Mutating a nanobody against acyl carrier protein

The target is acyl carrier protein from Alphaproteobacteria: METVDQEVRSRISAALQEIVGRPVAVADETDIVNDLGLDSLAIMNFVMALEDEYDISMPLDRMAEVQTVGDLVRTIEELRGDSRK

The starting binder is a nanobody, numbered sequentially along its chain: DVQLVESGGGSVQAGGSLRLSCAASGKTISTYIVGWFRQAPGKEREGVAAGDWRDGRTYYADSVKGRFTVSLDNAENTVYLQMNSLKPEDTALYYCAAVRNAGLFIFFAEFYDYWGQGTQVTVSS

Predicted complex (target, then binder):
């Protein structure tokens, strides 16, 4: 049985793999822009895909604090919790 | 609050080098993310390189990786863009810009608050 954390990481990995076109190894310290080489269009598509997947809104000021996969996981978990309130 | 002035542009033959300067006044530039953007006539402005001096991370567009290097001189409150192995397609008006945080949007021009007026780089074959 996957934990909620593992499910989020798995979906992030899948979304990145679809955009990059190759398998990606993701760790908490993985720098999404630098280590994966995503251009601006790829970043926007990635954010939109996650918003659709989790039915959440990712405010730009929150996403401006996100650099790593670990940052993103925490942000998604917080936004899912906030949207239920 | 911070003013940015670019300099160092000019004309150079393909394969040559130039170093652009982004001199800051009003605030200490090392507390900002500084991005370099360029715009050729009739084209959209695009991000080229950026530096986050708080943790030392640097970022480069694929088109310039291995050729361009961004750096900081704290004593001069100035950020540099070293451009090597220049190609005609690097011809553009180059801008430096500053923002407190950008995260995933490091190359999104609309996230940058402060802008210089630009310096022209022309690379001829």
């Amino acid at each position: 049985m996957e934990t909620v954390d593992q499910e989020v990481r798995s979906r992030i990995s899948a979304a990145l793999q679809e955009i990059v076109g190759r398998p990606v190894a993701v760790a908490d310290e993985t720098d999404i822009v630098n280590d994966l080489g995503l251009d601006s269009l790829a970043i926007m598509n990635f954010v939109m895909a996650l918003e659709d997947e989790y039915d959440i809104s990712m405010p730009l000021d929150r996403m401006a604090e996100v650099q790593t996969v670990g940052d993103l996981v925490r942000t998604i978990e917080e936004l899912r919790g906030d949207s239920r309130k | 609050d911070v003013q940015l002035v670019e300099s160092g542009g000019g004309s150079v033959q393909a394969g040559g080098s130039l170093r652009l300067s982004c001199a800051a006044s009003g605030k200490t530039i090392s507390t900002y993310i500084v991005g370099w953007f360029r715009q050729a006539p009739g084209k959209e402005r695009e991000g080229v390189a950026a530096g986050d001096w708080r943790d030392g991370r640097t970022y480069y567009a694929d088109s310039v990786k291995g050729r361009f290097t961004v750096s900081l001189d704290n004593a001069e409150n100035t950020v540099y863009l070293q451009m090597n192995s220049l190609k005609p397609e690097d011809t553009a008006l180059y801008y430096c810009a500053a923002v407190r945080n950008a995260g995933l949007f490091i190359f999104f021009a609309e996230f940058y608050d402060y802008w210089g007026q630009g310096t022209q780089v022309t690379v001829s074959s």

All structures and binding outcomes here are computed predictions, and none has been measured.

Do the binder mutations G to Y at position 103, L to K at 104 and F to P at 108 weaken or strengthen its grip?

Result: They greatly weaken the predicted grip. In the binder's CDR3 loop, G103 and L104 make backbone hydrogen bonds to target A64 and V66, while L104 and F108 cover hydrophobic residues including target I32 and I43. The candidate cannot be placed reliably, perhaps because it buries a charge or distorts the loop. The starting design remains the parent sequence.

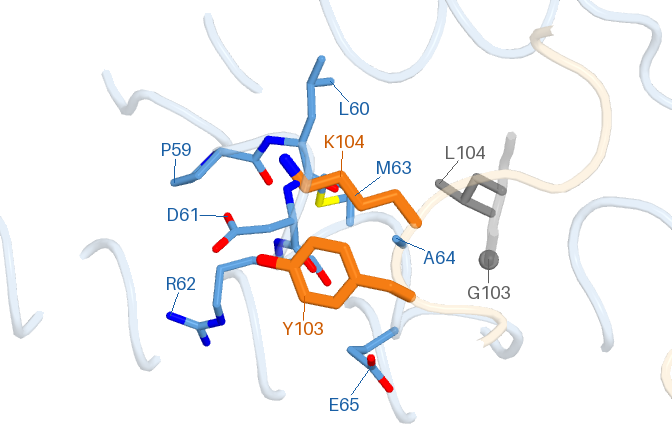
G to Y at 103 and L to K at 104, overlaid on the earlier pose near target M63 and A64, with old side chains gray, new ones orange and target residues blue. The close-ups each come from a single predicted structure, whose polar contacts are dashed; the discussion ignores those that don't recur across predictions.

What do you predict for R to K at position 57, L to F at 104 and F to L at 105?

Result: Probably stronger engagement. Binder F104 keeps the contacts with target I32 and V66 and adds I43, V47 and M63, while the smaller L105 retains only target M63. In CDR2, K57 preserves the salt bridge to target D31, and binder Y59 takes over hydrogen bonding to target Q67. The ring at 104 may fill the hydrophobic patch better, though its effect is not isolated. This becomes the parent sequence.

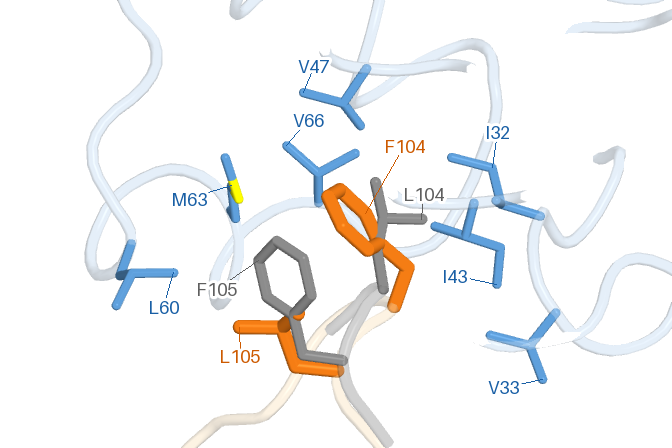
L to F at 104 and F to L at 105, with target I32, I43, V47 and M63.

Do K to N at position 57, Y to K at 59 and F to M at 111 damage the interface?

Result: Yes, binding likely suffers. Binder N57 loses the salt bridge to target D31, and K59 still lies against target V33 and N34 but lacks tyrosine's hydrogen bonds to D31 and Q67. Binder residue 111 shifts from target A64 to L60, and binder F108 gains target I43, apparently too little compensation.

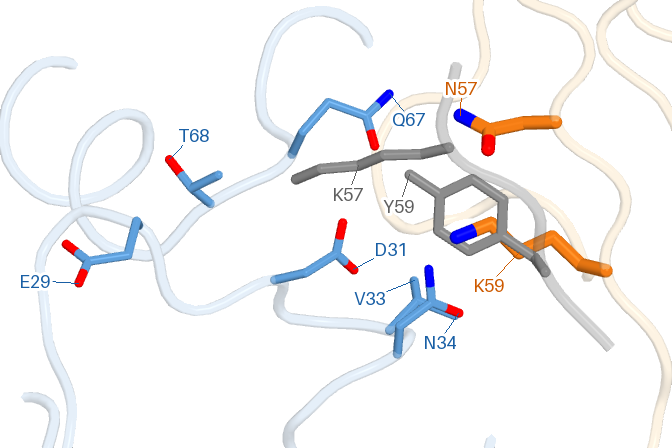
Y to K at 59 and K to N at 57, with target D31, V33, N34 and Q67.

Does the candidate with Y to P at position 59 hold the target more tightly?

Result: Seemingly not; its predicted grip loosens sharply. No dependable complex emerges. Proline cannot supply tyrosine's hydrogen bonds to target D31 and Q67 or its broad face against V33 and N34, and it may also disturb the backbone.

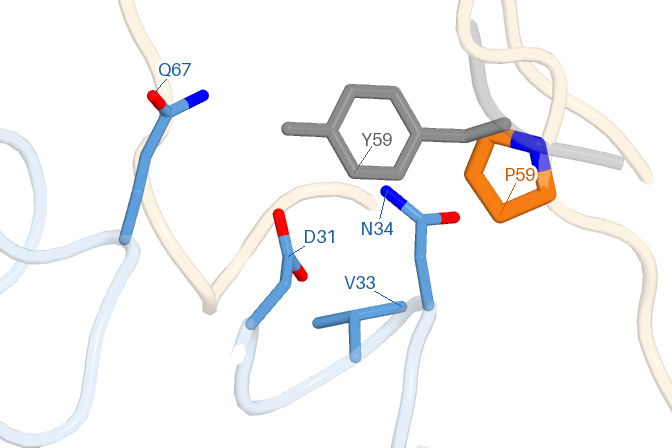
Y to P at 59, with target D31, V33, N34 and Q67.

How would A to W at position 102 change engagement?

Result: It severely weakens predicted engagement. This CDR3 alanine only grazes target M63 and A64, and with tryptophan the binder's placement becomes uncertain. The loop may be unable to accommodate the large ring in its binding shape.

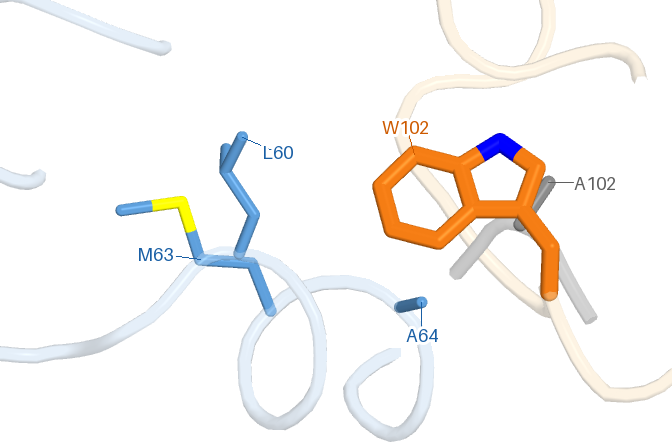
A to W at 102, overlaid on the earlier pose near target L60, M63 and A64.

Is the effect on affinity of D to E at position 55, Y to S at 59 and F to S at 104 positive, negative or null?

Result: Strongly negative, by prediction. In the parent sequence, binder D55 and Y59 hydrogen-bond to target Q67, and binder F104 covers the hydrophobic patch. The serines strip away both rings, plausibly explaining why no convincing complex forms.

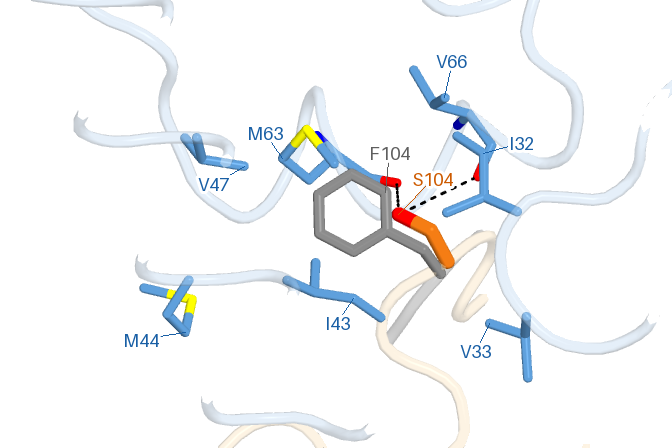
F to S at 104, with target I32, I43, V47, M63 and V66.

Would Y to L at position 59 and L to D at 105 weaken or strengthen the grip?

Result: They weaken the modelled grip drastically, leaving no trustworthy arrangement. Leucine cannot reproduce the side-chain hydrogen bonds of binder Y59, and aspartate brings a charge to where binder L105 meets target M63. Either could be costly.

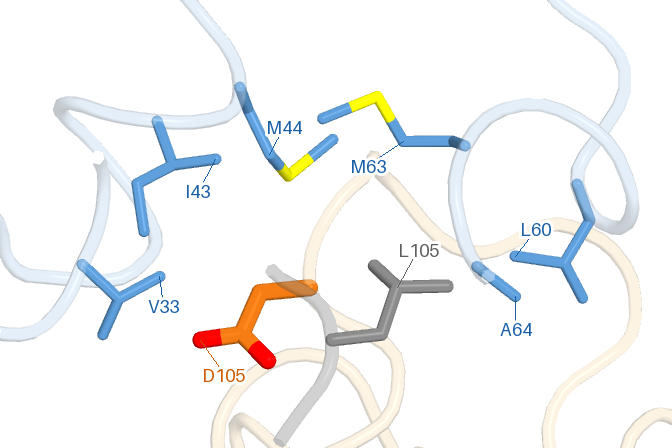
L to D at 105, with target I43, L60 and M63.

What consequence do you expect from D to N at position 55, F to W at 104 and I to Y at 106?

Result: Probably much weaker engagement. Binder D55 bonds to target Q67, binder F104 sits among hydrophobic side chains, and binder I106 rests on target V33. The larger rings may overcrowd the site, but the new contacts are too uncertain to tell.

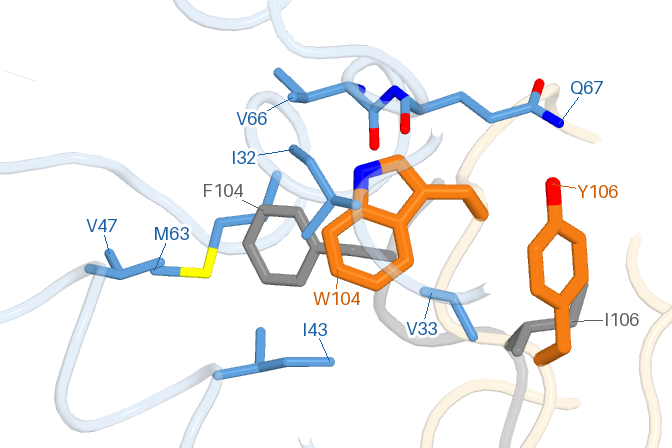
F to W at 104 and I to Y at 106, overlaid on the earlier pose near target I32, V33 and I43.

Do D to L at position 55 and K to F at 57 damage the interface?

Result: Yes, predicted binding suffers badly, and the binder finds no clear placement. These hydrophobic side chains can replace neither the hydrogen bond to target Q67 nor the salt bridge to target D31, and their bulk may suit this polar region poorly.

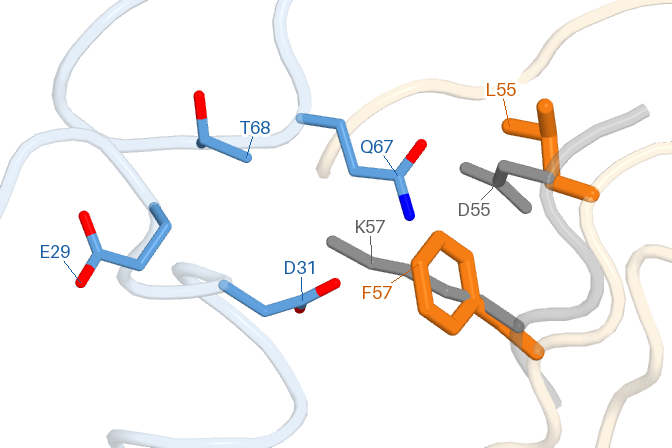
K to F at 57 and D to L at 55, with target D31 and Q67.

Does the candidate with K to N at position 57, G to H at 103 and F to V at 111 hold on more tightly?

Result: Seemingly not; its computed grip is far looser, with no reliable geometry. It gives up the charge facing target D31 and shrinks the side chain resting on target A64. Histidine also adds bulk where the binder's backbone bonds to that alanine, possibly forcing the chains apart.

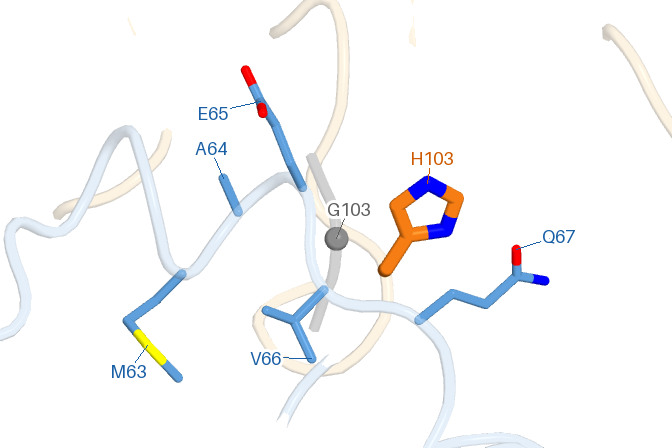
G to H at 103, with target A64, E65 and V66.

How would A to S at position 102 change engagement?

Result: It greatly weakens modelled engagement. Alanine's faint contact with target M63 and A64 does not explain why so small a change leaves no credible complex. Since tryptophan also fares badly, a small nonpolar residue may be needed to shape the loop.

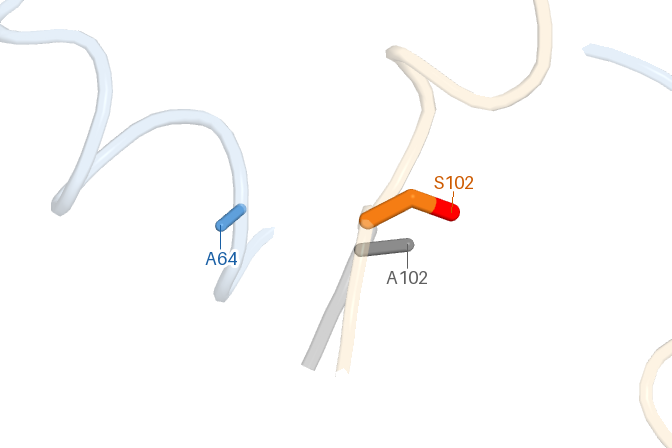
A to S at 102, with target A64.

Is the effect of D to G at position 52 on affinity positive, negative or null?

Result: Roughly null, as computed. Neither residue at this CDR2 position touches the target consistently, which fits the outcome. The mutation is not carried forward.

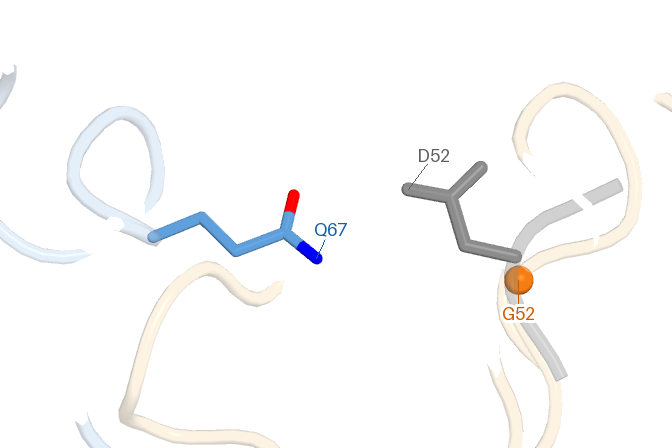
D to G at 52, with target Q67.

Does D to G at position 55 weaken or strengthen the grip?

Result: It strengthens the predicted grip. The hydrogen bond to target Q67 disappears and glycine makes no lasting contact, so the contacts do not explain the gain. Glycine may let CDR2 turn more comfortably. G55 joins the parent sequence.

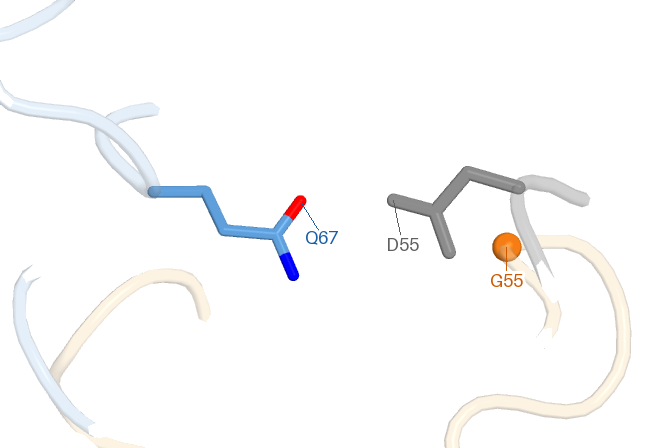
D to G at 55, with target Q67.

What do you predict for Y to H at position 59 and G to S at 103?

Result: Probably far weaker engagement, without a well-defined complex. The shorter histidine may not reach target D31 and Q67 as tyrosine does, and serine may hinder the backbone bond to target A64. Their effects cannot be separated here.

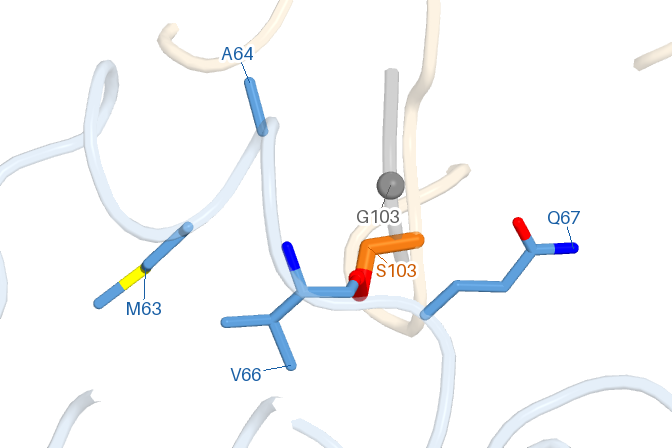
G to S at 103, with target M63, A64 and V66.

Do G to Y at position 103, F to M at 104 and I to F at 106 damage the interface?

Result: Yes, binding is expected to suffer heavily. The candidate adds bulk beside target A64 and V33 and trades the ring on the hydrophobic patch for a flexible chain. Its placement is unresolved, as with every replacement of binder G103, although none of those comes alone.

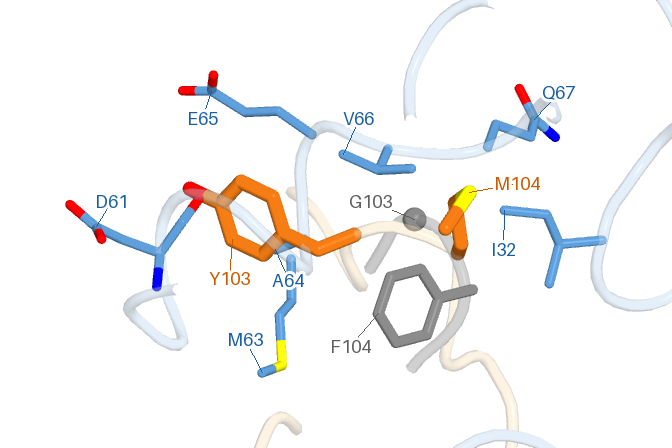
F to M at 104 and G to Y at 103, overlaid on the earlier pose near target I32, A64 and V66.

Does the candidate with N to K at position 101 and F to P at 111 hold on more tightly?

Result: Seemingly yes, in the prediction. Binder N101 only brushes target A64, whereas K101 forms a salt bridge with target E65. Proline gives up phenylalanine's contact with target L60, but binder L105 and E110 now lean on that leucine. The charge pair, a resettled loop or both may be responsible, and both mutations are kept.

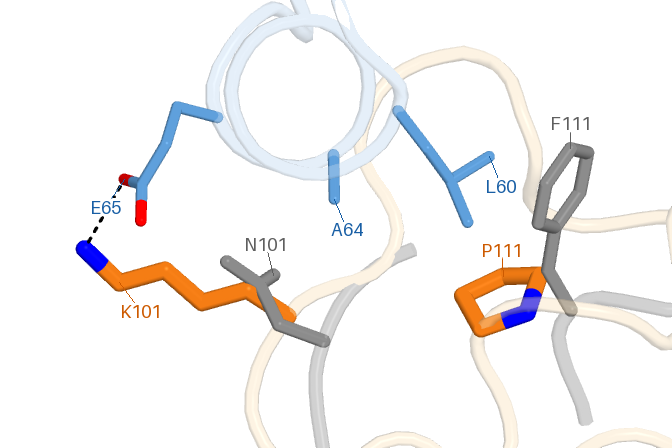
N to K at 101 and F to P at 111, with target L60, A64 and E65.

The best design carries G55, K57, K101, F104, L105 and P111, and is predicted to bind far better than the start: DVQLVESGGGSVQAGGSLRLSCAASGKTISTYIVGWFRQAPGKEREGVAAGDWRGGKTYYADSVKGRFTVSLDNAENTVYLQMNSLKPEDTALYYCAAVRKAGFLIFFAEPYDYWGQGTQVTVSS

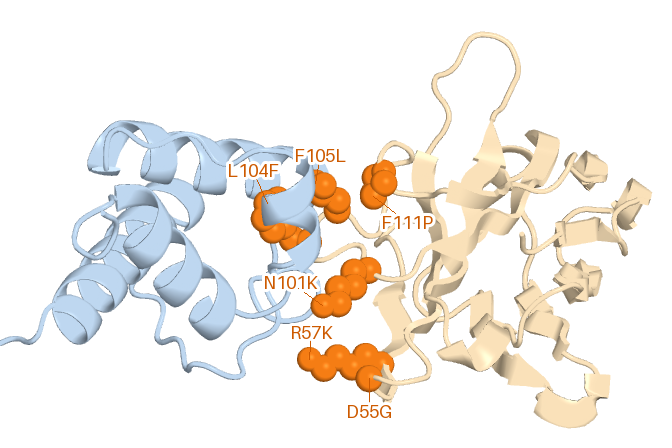
The final complex, with the target pale blue, the binder pale orange and side chains that differ from the start as orange spheres.

What, then, does this target want? The predictions favor a hydrophobic CDR3 centered on phenylalanine at 104, which meets target I32, I43, V47, M58, M63 and V66. Around it, binder L105 covers target L60 and M63, binder I106 and F107 cover target V33, and binder F108 meets target S40 and M44. Alanine at 102 and glycine at 103 appear to suit the close approach that allows backbone bonds to target A64 and V66.

At the polar edges, the predictions favor positive side chains at 57 and 101, facing target D31 and E65, and tyrosine at 59, which combines packing with hydrogen bonding. Glycine is preferred at 55, and 111 needs no aromatic ring. They argue against serine or tryptophan at 102 and proline at 59. Less certainly, because those mutations come in groups, they also disfavor any side chain at 103, polar or charged residues at 104 and 105, and extra bulk at 104 and 106.